# Fitting a minibinder to a Campylobacterales regulator

A phenylalanine, set beside a tyrosine on a helix, is the landmark of this site. The target is a two-component transcriptional regulator of the winged helix family from Campylobacterales, possibly one domain of it.

Target sequence: MSTYTTRVLLVEDEEVARKTLSFYLNTIFDEVVVASDGQEGINFYKESFNNDRCFDLVLTDIKMPNKDGIEMIDEILEIVPDQKFIIVSAHKNEEDLLKLINLKVLGYFVKPLNVDDMMDMLQKANDELISAKKDSKEDDSPLVLNNTYTYNRARSLLYKDGLSVKLSKKESQILEVLIKNLGEVVSVERFKEDVWGDLTTNDSAFRTVMKRLKDKIIDDDFIISQKGYGYIIELPYM

Starting 81-residue minibinder: MSESDKIYKIIIKYFEGNEERLKEFAEKLLKELKPELPPRAVDILEEAYNTGDYDGLIAQFLWAISSGKIFDVFLEFIKEQ

Co-folded model of the target and the binder:
Amino acid sequence: MSTYTTRVLLVEDEEVARKTLSFYLNTIFDEVVVASDGQEGINFYKESFNNDRCFDLVLTDIKMPNKDGIEMIDEILEIVPDQKFIIVSAHKNEEDLLKLINLKVLGYFVKPLNVDDMMDMLQKANDELISAKKDSKEDDSPLVLNNTYTYNRARSLLYKDGLSVKLSKKESQILEVLIKNLGEVVSVERFKEDVWGDLTTNDSAFRTVMKRLKDKIIDDDFIISQKGYGYIIELPYM
Amino acid sequence: MSESDKIYKIIIKYFEGNEERLKEFAEKLLKELKPELPPRAVDILEEAYNTGDYDGLIAQFLWAISSGKIFDVFLEFIKEQ
Repeated sequence: MSTYTTRVLLVEDEEVARKTLSFYLNTIFDEVVVASDGQEGINFYKESFNNDRCFDLVLTDIKMPNKDGIEMIDEILEIVPDQKFIIVSAHKNEEDLLKLINLKVLGYFVKPLNVDDMMDMLQKANDELISAKKDSKEDDSPLVLNNTYTYNRARSLLYKDGLSVKLSKKESQILEVLIKNLGEVVSVERFKEDVWGDLTTNDSAFRTVMKRLKDKIIDDDFIISQKGYGYIIELPYM
Repeated sequence: MSESDKIYKIIIKYFEGNEERLKEFAEKLLKELKPELPPRAVDILEEAYNTGDYDGLIAQFLWAISSGKIFDVFLEFIKEQ
């Protein structure tokens, strides 16, 4: 068993497929939670999220008979924008491929499922999940920012009193830069380069997003402005 | 409900409360149908058998092979009883 563990949510409405896929997933991943429809899937997802035990991977069919698969994915992405998926589809050329570009898909599998192909894809996905955790050198335990806010480094998620704080992509990226550089002043130029990819970006764009981020943490602000130099997160126990 | 799900429920209901007969049916499936499967699938099925997951083994057969063939083996099994 590796030093890093992987946790998967399987959503499948057909019992034979669900039992079979669950068995295969358990031979590769460290923990598998199984849901029989999209509503159960989102309920399990939310429960795990609220307990700070996020899923590394969600394996689901997009086209389930009750139309819950797409709605479930959308709800999950509102909670964890970078959630990773393996998508199982009946058709290779579905327009769902355009949507998959934005889903951070670790694998795309077309029915009918071949055991060897499926096991190879699942093993590759687990290897990629473990590699990503090893490269980050983080665990899933929360980083305590102050008495009110905690941060999950593996998922780039902010919590207020244990409840998620919805951040835009740019807000989340700014916060991630600060967390990666705890105790260091980060200049406006570094934010422009790391978040906007271009030093010629207008300072006003950065200041607008930073203000929106600080408004969301106003109850116990942990981002210190260093006038003329940039911004810093400095933890009391560092 | 899929044909596989219907057949699965019939088979599992028949063996409800009788683990020994369920195990014997799983052995029959392995003996008769594992030549139709690639080696990796056989290894996975044998692991299910060795760990006592006979209902999981049956589900895997229904998923990997024709549900009609699995049901034919089931009917043959209960006829022999």

All structures and outcomes here are computed predictions, untested by experiment. Every edit is made in the binder, and each mutant is built on and compared with the running best.

## 1. Ala59→Leu

Problem: Is the Ala59→Leu mutant predicted to lose affinity?

Solution: Yes, predicted affinity falls, and the edit is dropped. On binder helix 4, Ala59 nestles against target Val16 and Lys19, with a backbone hydrogen bond to Thr20. The mutant cannot be placed reliably, which suggests too little room for leucine.

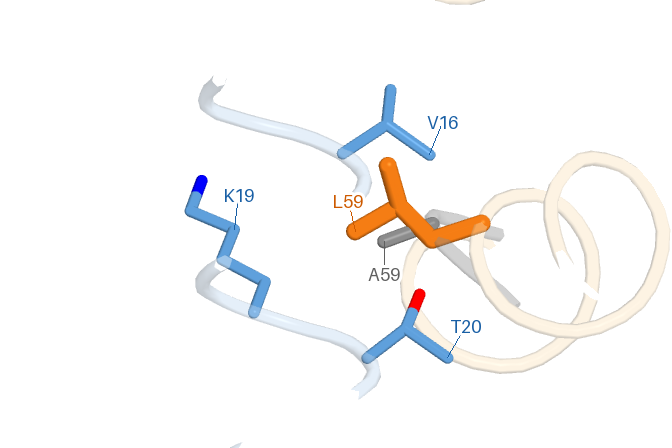
Ala59→Leu, with the old side chain gray, the new one orange, and target Val16, Lys19 and Thr20 blue. These views use one predicted model apiece and draw its polar contacts as dashes; some don't hold up in repeat predictions, and the text doesn't count them.

## 2. Trp63→Phe and Lys79→Arg

Problem: What would you expect Trp63→Phe with Lys79→Arg to do to binding strength?

Solution: They are predicted to strengthen it greatly, and both are kept. On binder helix 4, either ring touches target Ala17, Thr20, Tyr24 and Leu113, but phenylalanine trades Val16 and Met118 for Leu21. Binder Arg40 gains a salt bridge to target Asp116. Position 79, on helix 5, makes no lasting contact either way. The smaller ring may fit this hydrophobic patch better, though neither edit is tested alone.

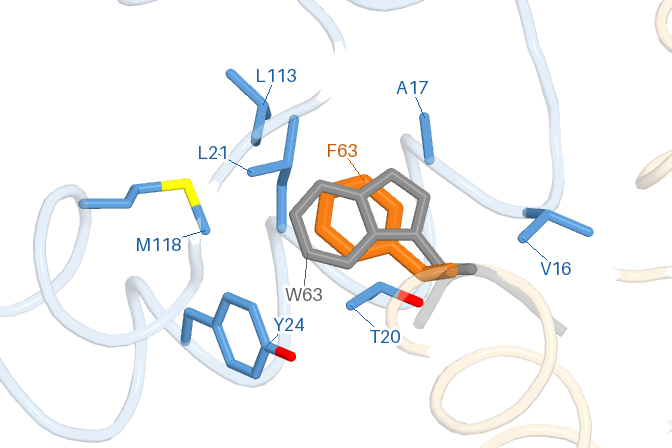
Trp63→Phe among target Val16, Ala17, Thr20, Leu21, Tyr24, Leu113 and Met118.

## 3. Ile44→Leu

Problem: How should Ile44→Leu rank against the running best in predicted binding?

Solution: Above it, so leucine carries forward. On binder helix 3, isoleucine touches target Tyr24 and Thr27, whereas leucine reaches Phe23, Tyr24 and Met119. Binder Ala41, Glu47 and Gln60 gain contacts with target Val115, Phe23 and Tyr24, respectively, although the bridge to Asp116 goes. Branching farther from the backbone may let the helix settle more snugly.

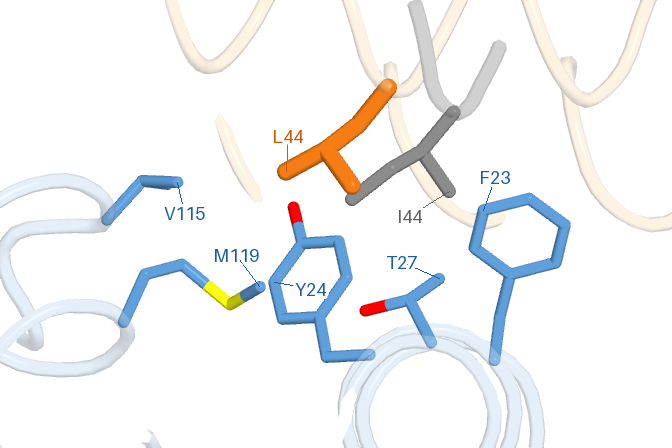
Ile44→Leu with target Phe23, Tyr24, Thr27, Val115 and Met119.

## 4. Asp5→Ser

Problem: Does Asp5→Ser improve or worsen modelled binding?

Solution: It worsens it sharply, so aspartate stays. On binder helix 1, Asp5 lies against target Glu14 and Glu15 and hydrogen-bonds to the backbone of Glu15 and Val16. Serine instead bonds to target Glu14, as binder Ser2 now does. The carboxylate probably caps exposed backbone amides at the start of the target helix, a role serine does not take over.

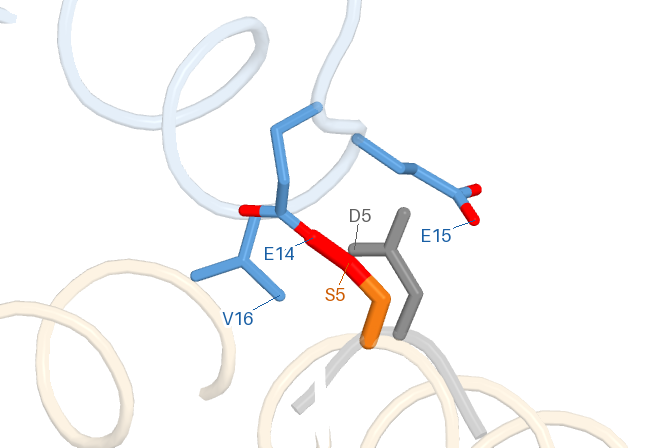
Asp5→Ser beside target Glu14, Glu15 and Val16.

## 5. Gln60→Met

Problem: What would you expect if Gln60→Met were applied to the binder?

Solution: Expect roughly unchanged binding; glutamine remains. On binder helix 4, both residues lean on target Phe23 and Tyr24. Methionine replaces a backbone hydrogen bond to target Thr20 with packing, while binder Leu44 loses touch with target Phe23. The gains and losses seem to cancel.

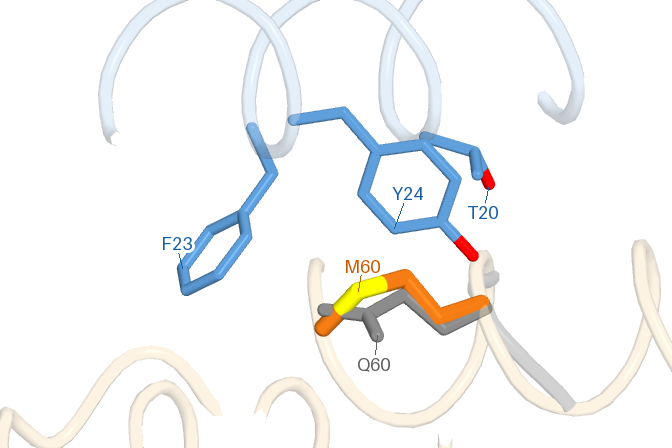
Gln60→Met with target Thr20, Phe23 and Tyr24.

## 6. Asp5→Glu

Problem: Does the Asp5→Glu mutant lose predicted affinity?

Solution: Yes, and it is set aside. Glutamate preserves aspartate's packing and backbone hydrogen bonds, but brings its negative charge close to target Glu14 and Glu15. Binder Ser4 also loses contact with target Val16. The extra length apparently allows capping only at the cost of repulsion.

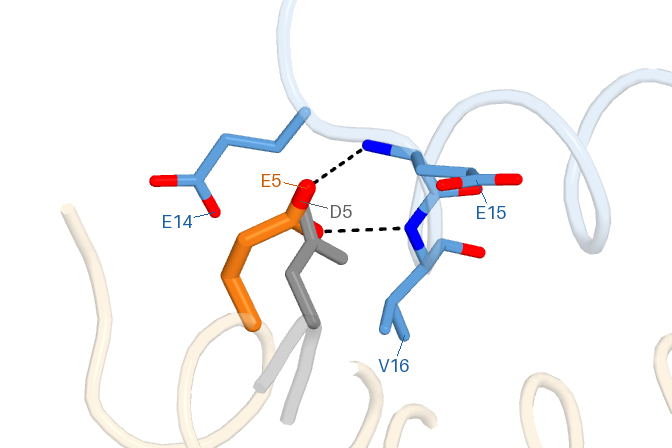
Asp5→Glu beside target Glu14, Glu15 and Val16.

## 7. Asp5→Tyr

Problem: What, if anything, should Asp5→Tyr do to binding strength?

Solution: It is predicted to weaken it severely and is discarded. No dependable bound arrangement emerges. A bulky, uncharged ring presumably cannot reproduce aspartate's hydrogen bonds to the backbone of target Glu15 and Val16.

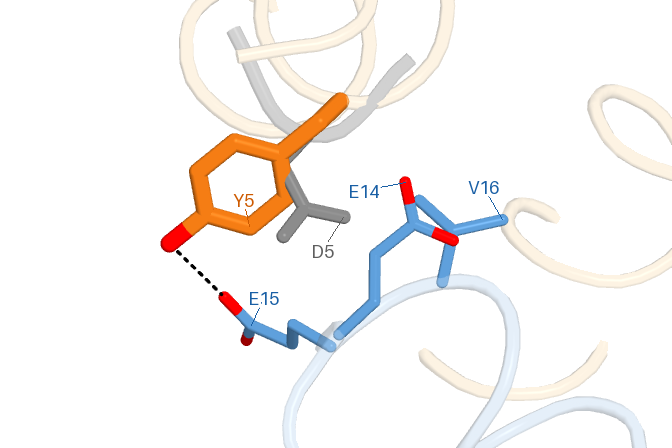
Asp5→Tyr beside target Glu14, Glu15 and Val16.

## 8. Ser2→Asp and Asp5→Lys

Problem: Where should Ser2→Asp with Asp5→Lys rank in predicted binding?

Solution: Far below the running best, so neither is kept. Binder Ser2, in a loop, only grazes target Glu14, and the mutant's placement is uncertain. Losing the Asp5 cap could explain the fall, as could adding an acid near Glu14; the two effects cannot be separated.

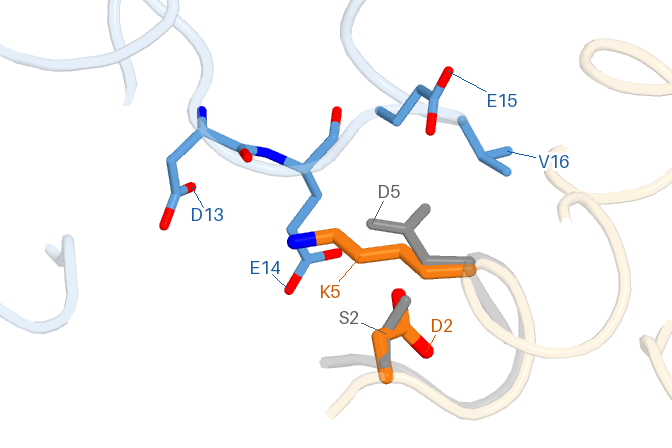
Ser2→Asp and Asp5→Lys, laid onto the earlier design's pose, with target Asp13, Glu14, Glu15 and Val16.

## 9. Glu47→Lys

Problem: Can you tell whether Glu47→Lys improves or worsens binding?

Solution: It improves predicted binding and joins the running best. On binder helix 3, both side chains rest on target Phe23, so the contacts do not explain the gain. Positive charge might suit a site with several acidic residues, but no new salt bridge appears.

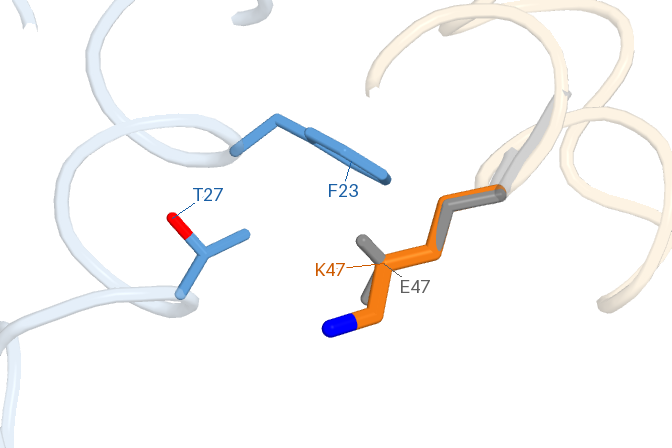
Glu47→Lys with target Phe23 and Thr27.

## 10. Pro38→Leu

Problem: What would you expect from a binder carrying Pro38→Leu?

Solution: Expect much weaker binding; the edit is dropped. Pro38 sits in a binder loop against target Asp116, and the leucine mutant finds no convincing position. A larger hydrophobic side chain may be a poor neighbour for that carboxylate.

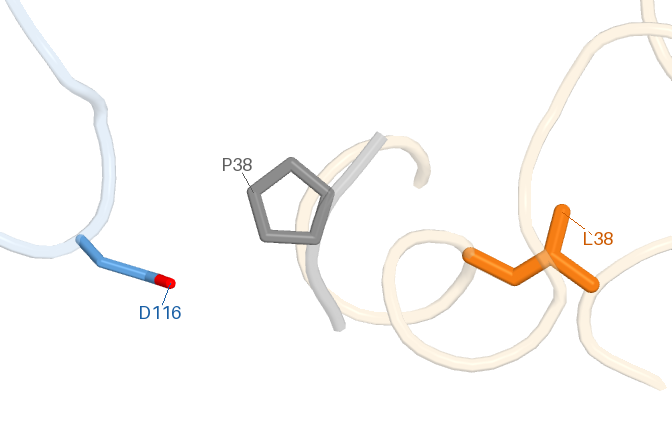
Pro38→Leu, laid onto the earlier design's pose, beside target Asp116.

## 11. Ser2→Asn

Problem: Does the Ser2→Asn mutant lose affinity?

Solution: No, predicted affinity is about the same, and serine stays. Asparagine turns a glancing contact with target Glu14 into a hydrogen bond. At the binder's tip, competition from water may leave that bond worth little.

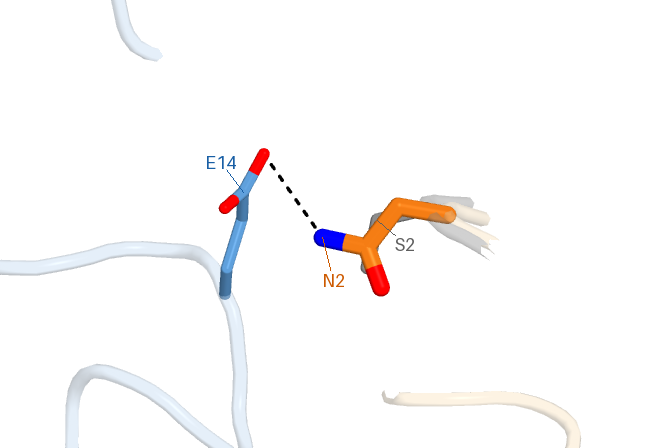
Ser2→Asn beside target Glu14.

## 12. Tyr8→Pro, Pro38→Val and Ala59→Ser

Problem: What should Tyr8→Pro, Pro38→Val and Ala59→Ser together do to binding strength?

Solution: They weaken it greatly in the prediction, and none is retained. Binder Tyr8 covers target Glu15, Val16 and Lys19, while binder Pro38 meets target Asp116 and binder Ala59 meets target Val16, Lys19 and Thr20. The mutant's contacts cannot be assigned reliably. Proline may disrupt helix 1 as well as remove a ring, but any of the edits could contribute.

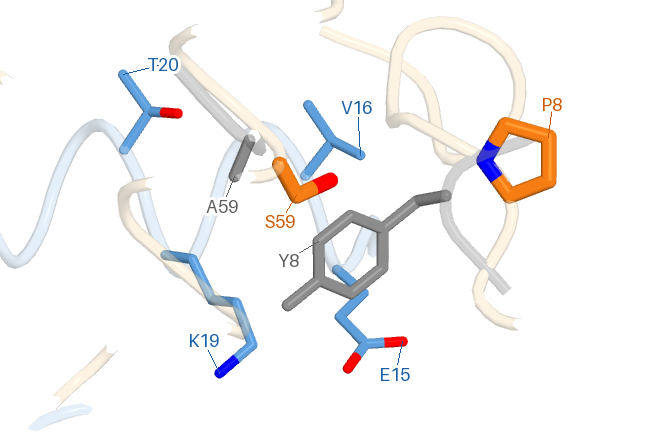
Tyr8→Pro and Ala59→Ser, laid onto the earlier design's pose, with target Glu15, Val16, Lys19 and Thr20.

## 13. Arg40→Lys

Problem: How should Arg40→Lys rank in predicted binding?

Solution: About level with the running best, which keeps arginine. On binder helix 3, either residue forms a salt bridge to target Asp120. Lysine trades packing against target Met119 for Asp116, to which it and binder Ala41 gain backbone hydrogen bonds. The exchange appears even.

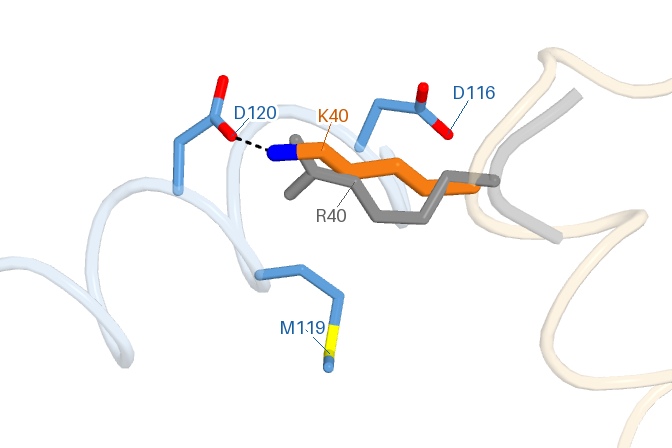
Arg40→Lys with target Asp116, Met119 and Asp120.

## 14. Lys9→Glu, Pro38→Ser and Gly56→Ser

Problem: Do Lys9→Glu, Pro38→Ser and Gly56→Ser together improve or worsen binding?

Solution: They improve computed binding, and all carry forward. Binder Ser38 hydrogen-bonds to target Asp116, which proline merely touches. On binder helix 4, Ser56 reaches target Phe23, where glycine has no stable contact. Glu9, on binder helix 1, gives up lysine's salt bridge to target Glu15. The new contacts may outweigh that loss, but no single edit can be credited.

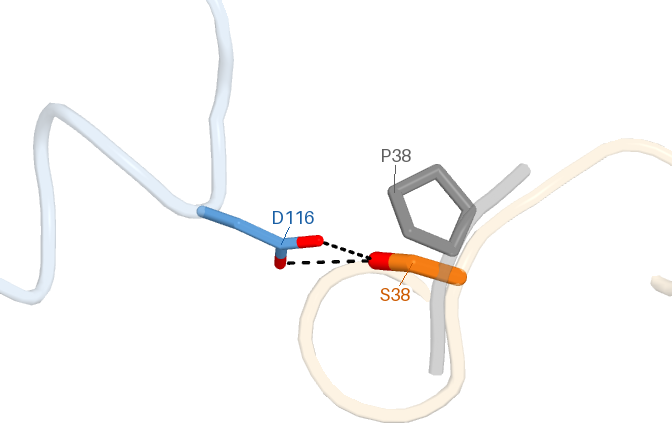
Pro38→Ser beside target Asp116.

## 15. Arg40→Lys

Problem: What would you expect from Arg40→Lys in this new running best?

Solution: Expect roughly unchanged binding; arginine stays. Binder Arg40 now bonds to the backbone of target Asp116, bridges to Asp120 and touches Met119. Lysine keeps only the Met119 contact, suggesting that those polar links add little here.

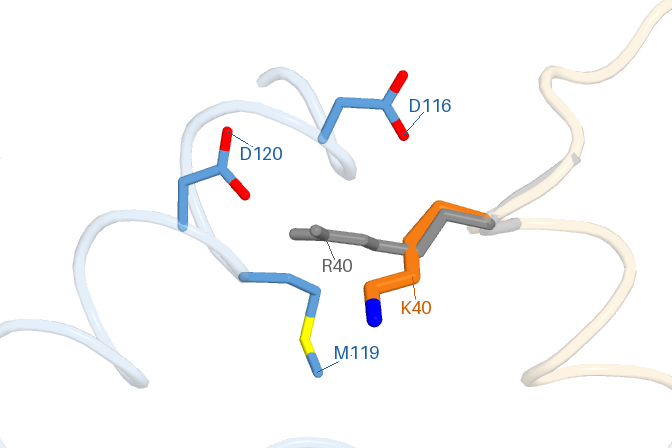
Arg40→Lys with target Asp116, Met119 and Asp120.

## What this target wants

The overall best is mutant 14, predicted to bind far better than the start, with a confidently modelled interface. It carries Lys9→Glu, Pro38→Ser, Ile44→Leu, Glu47→Lys, Gly56→Ser, Trp63→Phe and Lys79→Arg.

Final sequence: MSESDKIYEIIIKYFEGNEERLKEFAEKLLKELKPELSPRAVDLLEKAYNTGDYDSLIAQFLFAISSGKIFDVFLEFIREQ

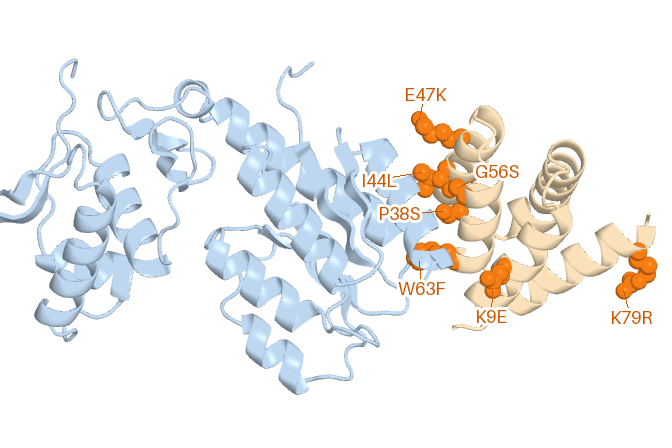
The final complex, with the target pale blue, the binder pale orange and side chains that differ from the start as orange spheres.

The predictions favor a hydrophobic centre, with binder Leu44 against target Tyr24 and Met119, and Phe63 among target Ala17, Thr20, Tyr24 and Leu113. Around it they favor a short acid, binder Asp5, at the backbone of target Glu15 and Val16, and a small Ala59, which shares target Val16 and Lys19 with binder Tyr8. Near target Phe23, binder position 47 does better with lysine than glutamate.

Small polar serines at binder positions 38 and 56 look suitable, although, like Phe63, they are supported only in combination with other edits. Position 40 accepts arginine or lysine, 60 glutamine or methionine, and 2 serine or asparagine. The predictions argue against replacing Asp5, putting leucine's bulk at 38 or 59 and, less certainly, placing proline in helix 1.